# Mutations in a minibinder against peptide deformylase

The target is peptide deformylase from the Parcubacteria group.

Target sequence: MPKRPVIHEPHRVLRAVAAEVPRTEIQSPEIRELIRDMKATLAAAPDGVGLAAPQIGVSRRIFLVSEEANAIASGAARGTDPEIPKHEWEQRVFINPVFTKRSRTKRGMPEGCLSVPGKYGSIARPDKVYLEWYDEIGAAHGRGFSKFFARVLQHEMDHLDGILIIDRAKEMRDVEA

Starting binder: NKMKKILSRYDGAVLYILASKNPDIYEKVAKNYKNAKSLDPDKFSEKERMEIFEDLLREVAKQ

A model of the two together, with the target as the first chain:
């Protein structure tokens, strides 16, 4: 089973700045296997919409976002259609992602993290971003994202930079407190 | 702790995700707040979003 355990803070791999994947290596057996393992891990996470490679112990600049994030972003969470089973969502691959624009306007929203279980806090993030990245076949992409989806991208990017929600939230809270 | 177990399953913008998974409970919780003419989390203040998330988590944990 290619699923890998999600690593919890404290761990050195969560704090490293992840290495880029050279363009010529994007379709290598190593990177294909890593992406397969990440997809299996995210698919097995009942309520996660994203996963970064450092969260499964690999210091590479790759993260996933489930297409479920698009359904959530479109307003399905506000009493619209029933949920699709987690394992049926396709997962979008972001290799060597870079934000080239961020809005000045920020919004605080509660965030949690698979790698920091039992904790949450409000984190102010730009409302809009422009992202450039490569997909798993090595094709280049660039587009803008806003609101929920922009927040997911920024959360996952932080993992690539060794940043966790405990670094950004002004008031970290524990469900046991 | 049931709330801790629930929270440990979520990643990212947890209010949106938890509300997505529990739309009827979210509607009940969110309607108790001032200016709840829209249930869009973006239409609440930062303080309200934290309070709504905490109430939602608590209600979901009662399952």
């Amino acid at each position: 089973m290619p699923k890998r355990p999600v690593i919890h803070e404290p761990h050195r791999v969560l704090r490293a700045v992840a290495a880029e994947v050279p363009r010529t290596e994007i379709q290598s057996p190593e990177i294909r296997e890593l992406i397969r393992d990440m997809k299996a891990t995210l698919a097995a996470a009942p309520d996660g919409v994203g996963l970064a490679a450092p969260q499964i112990g690999v210091s590479r600049r790759i993260f996933l976002v489930s297409e479920e994030a698009n359904a959530i972003a479109s307003g399905a969470a506000r009493g619209t259609d029933p949920e699709i089973p987690k394992h049926e969502w396709e997962q979008r691959v972001f290799i060597n992602p870079v934000f080239t624009k961020r809005s000045r306007t920020k919004r605080g929203m509660p965030e949690g993290c698979l790698s920091v279980p039992g904790k949450y806090g409000s984190i102010a993030r730009p409302d809009k971003v422009y992202l450039e990245w490569y997909d798993e076949i090595g094709a280049a992409h660039g587009r803008g994202f806003s609101k929920f989806f922009a927040r997911v991208l920024q959360h996952e990017m932080d993992h690539l930079d060794g940043i966790l929600i405990i670094d950004r939230a002004k008031e970290m809270r524990d469900v046991e407190a | 702790n049931k709330m801790k177990k629930i929270l440990s399953r979520y990643d990212g913008a947890v209010l949106y995700i938890l509300a997505s998974k529990n739309p009827d409970i979210y509607e009940k919780v969110a309607k108790n707040y001032k200016n709840a003419k829209s249930l869009d989390p973006d239409k609440f203040s930062e303080k309200e979003r934290m309070e709504i998330f905490e109430d939602l988590l608590r209600e979901v944990a009662k399952q």

All structures and binding effects here are computed predictions that only experiments could confirm.

1. What happens when the starting binder takes L to Y at position 7 and R to W at position 49? The pair is strongly disfavored by the calculation, so the start remains the working design. Y7 adds hydrogen bonds to the target backbone at E111, G112 and K119. W49 still touches target M109 but loses the arginine's contact with R107 and its hydrogen bond to the G108 backbone. Either mutation could be responsible.

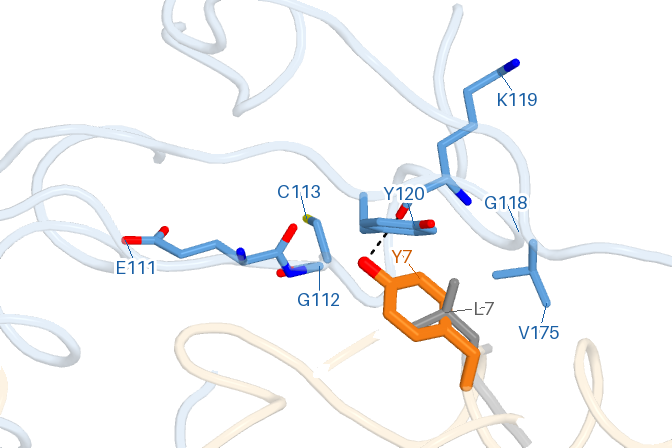
L to Y at position 7 near target E111, G112 and K119, with the old side chain gray, the new one orange and target residues blue. In every panel, a dashed line is a polar contact in that particular model; the discussion ignores those that don't recur across predictions.

2. What does N to H at position 1 do? The modelled interface is about as good as before, and N1 stays. The asparagine only grazes target V175 and E176, while the histidine rests against A177, a peripheral contact that seems to add little.

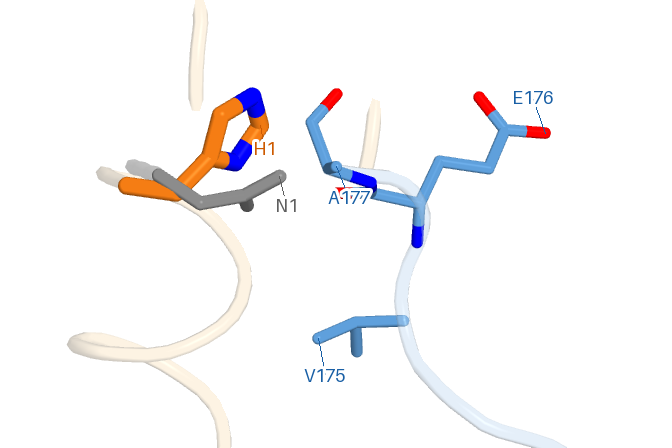
N to H at position 1, beside target V175, E176 and A177.

3. How does the binder fare with I to K at position 17 and D to W at position 42? It is far less likely to bind, by the model, and both are dropped. I17 lay against target D47, V49 and F148, and D42 formed a salt bridge with R107. The variant cannot be placed reliably, so its contacts are unknown. A charge on a largely nonpolar patch and a lost ion pair are both plausible causes.

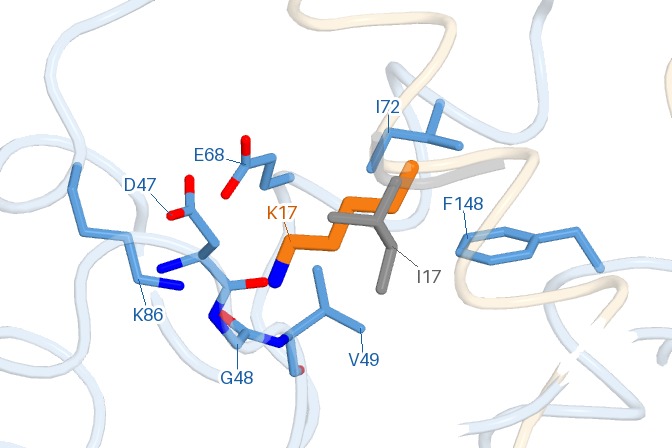
I to K at position 17, overlaid on the earlier pose near target D47, V49 and F148.

4. Does D to N at position 40 matter? The calculation is indifferent, and D40 stays. Neither loop residue makes lasting contact with the target. Nearby, binder D42 loses its salt bridge to target R107 without evident cost.

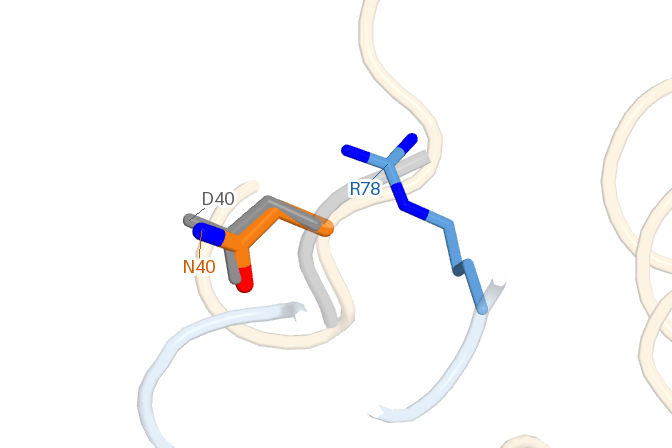
D to N at position 40, with target R78.

5. What follows from F to V at position 53, in the fourth helix? Predicted binding is much the same, and F53 is retained. Valine reaches the same target residues, P110 and Y120, suggesting that a ring is not essential. Binder E54 loses hold of Y120, while Y10 gains backbone hydrogen bonds to target C113 and L114.

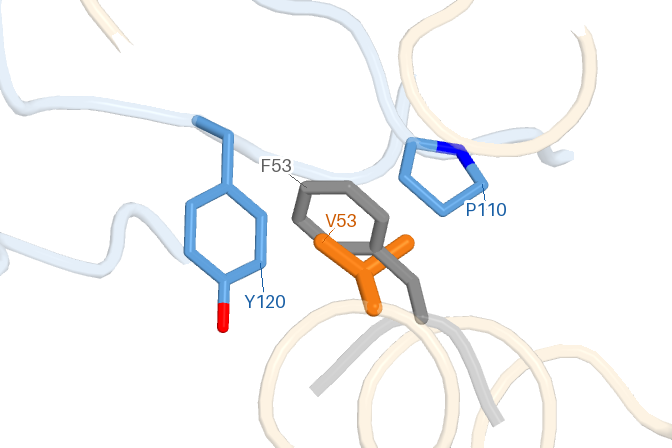
F to V at position 53, against target P110 and Y120.

6. What about E to K at position 27 with E to D at position 54? The modelled interface holds level, so neither is adopted. Position 27 goes from no stable contact to brushing target G79. The shorter D54 preserves the hydrogen bond to target Y120 and the salt bridge to R173, so either acid appears to serve.

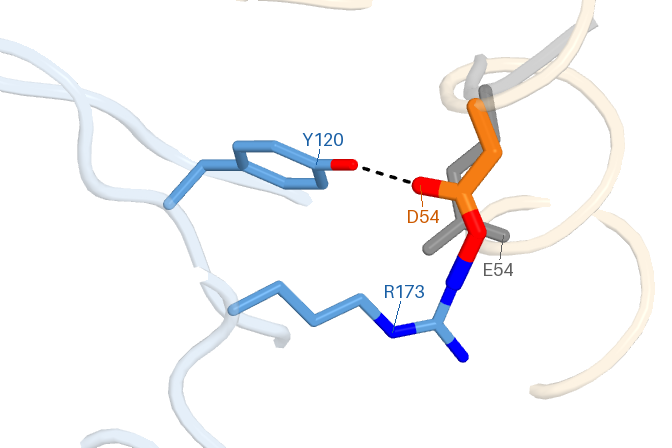
E to D at position 54, with target Y120 and R173.

7. What is the effect of Y to E at position 16, in the second helix? It is favored by the calculation, and E16 enters the working design. Glutamate keeps the tyrosine's contacts with target M109 and F148 but gives up I72, while binder D11 gains a hydrogen bond to target Q55. Removing the ring may let the neighboring loop settle better, though the contacts do not establish this.

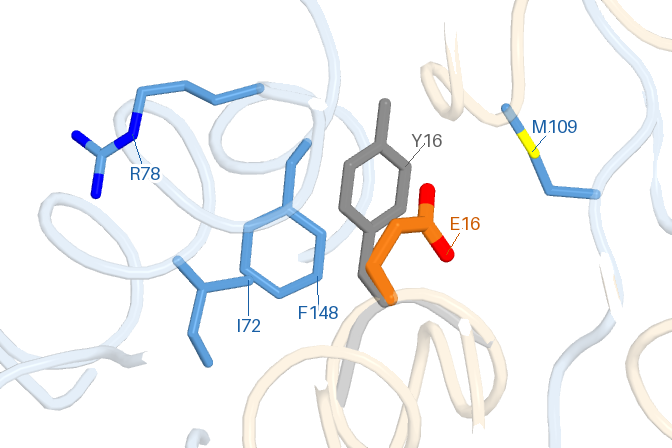
Y to E at position 16, among target I72, R78, M109 and F148.

8. How does P to L at position 41 compare? It is neither favored nor disfavored by the calculation, and P41 remains. Leucine turns a glancing contact with target M109 into a fuller one, and binder I17 reaches target I72, but this added nonpolar contact is apparently not enough.

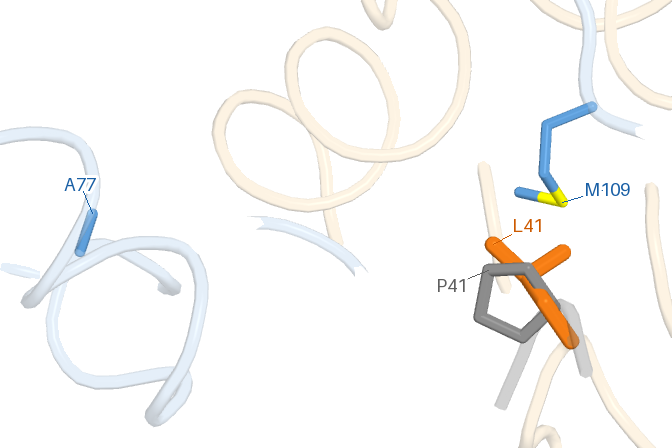
P to L at position 41, near target A77 and M109.

9. What comes of Y to F at position 10 with P to I at position 41? The modelled interface improves, and both are carried forward. F10 still lies against target D47 and gains a backbone hydrogen bond to L114, while I41 meets M109. Binder D11 and the G12 backbone gain hydrogen bonds to target H159 and H155, respectively. The loop at positions 10 to 12 may be better seated, but neither mutation is tested alone.

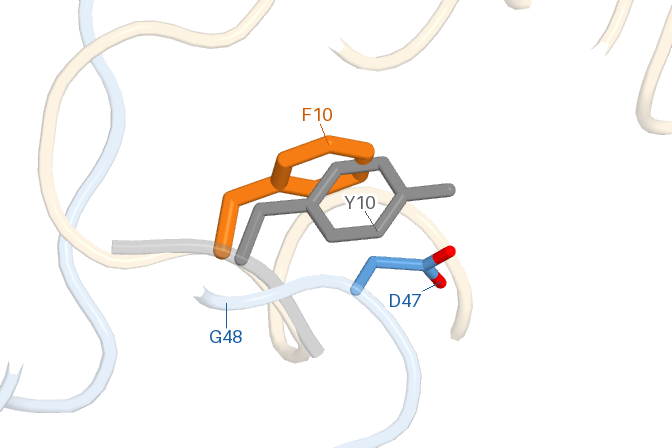
Y to F at position 10, beside target D47 and G48.

10. Where do K to L at position 4 and D to E at position 11 lead? The binder is about as likely to bind, by the model, and the pair is set aside. L4 only skims target V175, which the lysine contacted more fully. E11 keeps the aspartate's hydrogen bonds to target Q55, H155, H159 and the L114 backbone, and adds contact with G50 and E156. Both acids sit near the like charge of E156, and binder G12 loses its bond to H155.

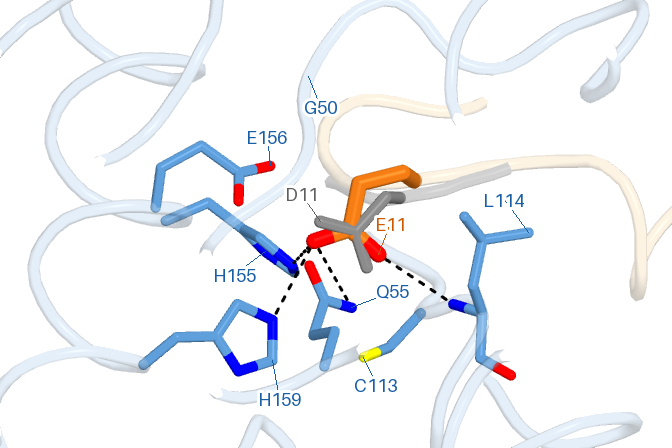
D to E at position 11, among target Q55, L114, H155, E156 and H159.

11. And K to L at position 4 alone? Again the prediction hardly moves, and K4 stays. The contact with target V175 fades without a clear penalty, which suggests that it carries little weight.

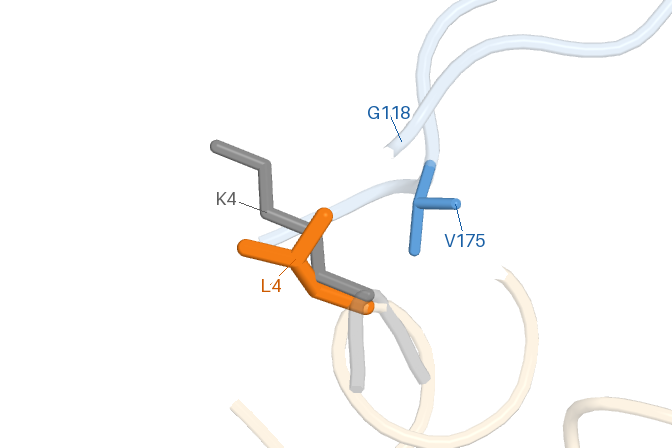
K to L at position 4, near target G118 and V175.

12. What results from R to L at position 9 with L to Y at position 15? The modelled interface deteriorates, and both are discarded. L9 keeps its backbone hydrogen bond to target G48 but cannot form the arginine's salt bridge with D47. Y15 touches target M109 as well as P110, while binder E16 loses M109. The bonds from binder D11 to H159 and from G12 to H155 also vanish. The lost ion pair or crowding by the ring could explain the decline.

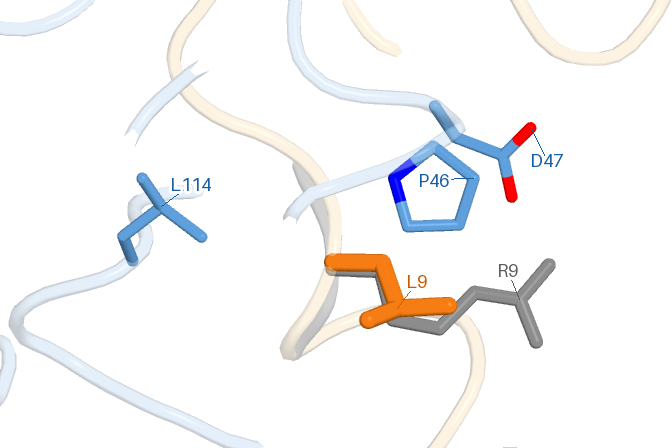
R to L at position 9, near target P46, D47 and L114.

13. How does S to N at position 8 work with D to E at position 11? The binder is more likely to bind, by the model, and both join the working design. Like serine, N8 touches target P117 and hydrogen-bonds to the G118 backbone. E11 again keeps its polar partners and reaches target G50 and E156. Since E11 brought no gain alongside L4, the benefit may come from N8 or from the combination; the contacts do not settle which.

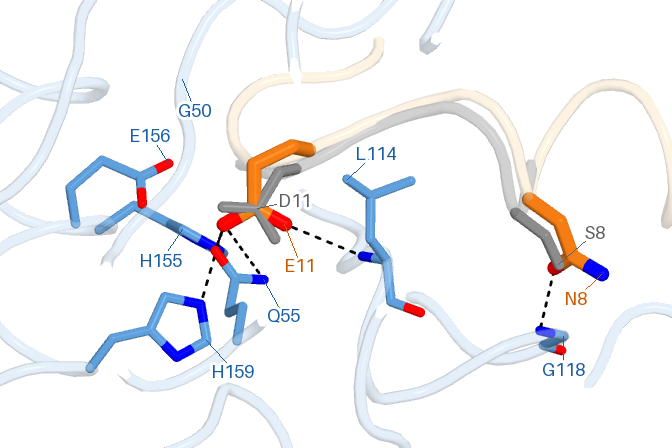
S to N at position 8 and D to E at position 11, with target Q55, G118, H155 and H159.

14. What changes with N to S at position 1 and A to G at position 13? The calculation shows no real preference, and the working design stands. S1 loses the hydrogen bond that N1 now makes to the target's E176 backbone. Without alanine's methyl group, G13 only brushes target F148 and R151. Both losses seem tolerable.

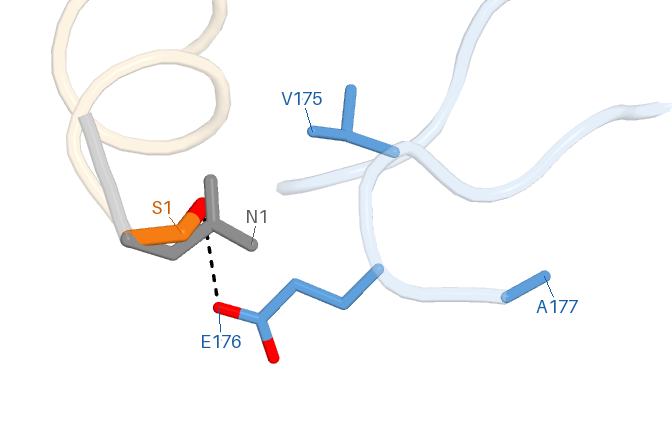
N to S at position 1, beside target V175, E176 and A177.

15. What do L to W at position 15 and R to L at position 49 produce? The modelled interface deteriorates sharply, and neither is kept. W15 extends from target P110 onto M109. L49 keeps M109 but loses R107 and the hydrogen bond to the G108 backbone. This echoes design 1, suggesting that R49 is useful despite the like charge of target R107. It also echoes design 12, so bulk at position 15 is equally suspect.

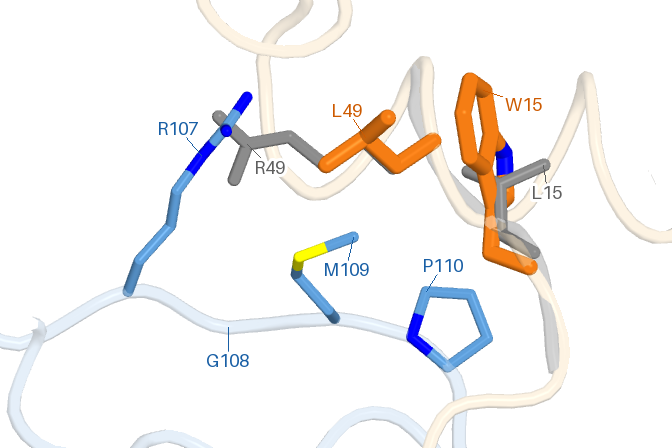
L to W at position 15 and R to L at position 49, along target R107 to P110.

16. What if A to G at position 13 comes with S to A at position 20? The modelled interface is essentially no better or worse, so A13 and S20 stay. G13 again loosens the contact with target F148 and R151. A20 still meets target I72 but loses a backbone hydrogen bond to G79, which appears dispensable.

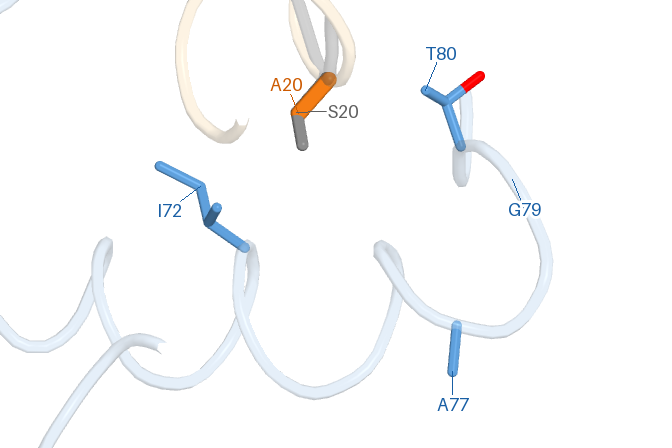
S to A at position 20, near target I72, A77, G79 and T80.

17. How does A to Y at position 13 fare with K to N at position 21? The pair is heavily disfavored by the calculation and is not adopted. Y13 keeps target F148 but trades R151 for M109 and P110, perhaps because a ring cannot fit where alanine sat. N21 hydrogen-bonds to target D47, giving up the lysine's salt bridges with D47 and E68 and its bond to the P46 backbone. Either change could account for the loss.

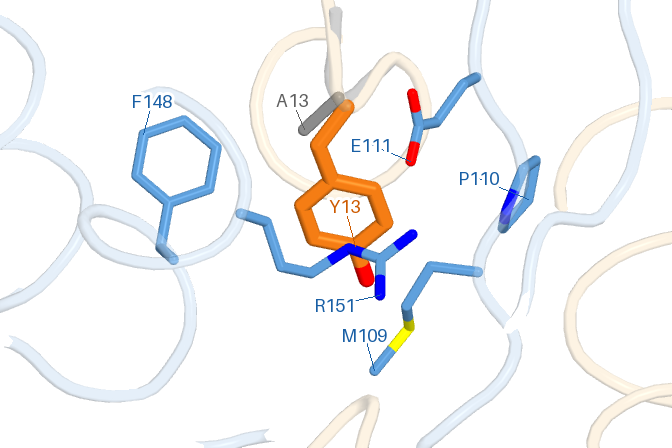
A to Y at position 13, among target M109, P110, F148 and R151.

The best overall is design 13, which carries N8, F10, E11, E16 and I41 and is far more likely to bind than the start, by the model.

Final binder: NKMKKILNRFEGAVLEILASKNPDIYEKVAKNYKNAKSLDIDKFSEKERMEIFEDLLREVAKQ

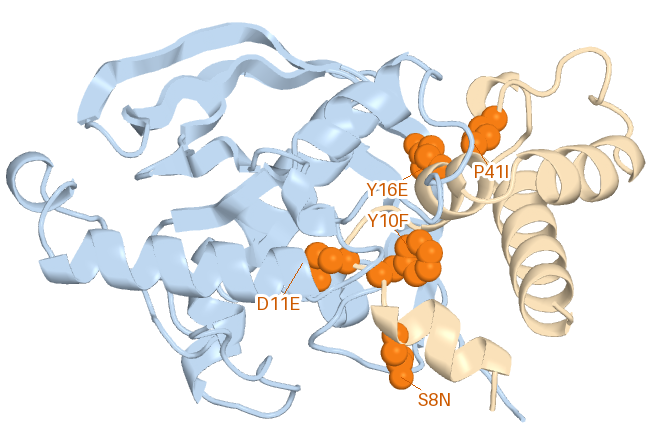
The final complex, with the target pale blue, the binder pale orange and the mutated side chains as orange spheres.

The predictions favor an interface centered on binder positions 9 to 17. An acid at 11 hydrogen-bonds to target Q55, H155 and H159, while the backbone of R9, F10, G12 and V14 pairs with the target's. Position 13 suits a small side chain, and glutamate is preferred to tyrosine at 16. Nonpolar L7, L15, I17, I41, M50 and F53 cover target V49, M109, P110, Y120 and F148. Around them, R9 and K21 meet the target acids D47 and E68, R49 bonds to the G108 backbone, and an acid at 54 pairs with R173. Positions 1, 4 and 40 tolerate the changes tried.

The predictions argue against large rings at 7, 13, 15 or 42, lysine at 17, and removing the positive side chains at 9, 21 or 49. Each of these warnings comes from paired mutations, so none is established for a single position.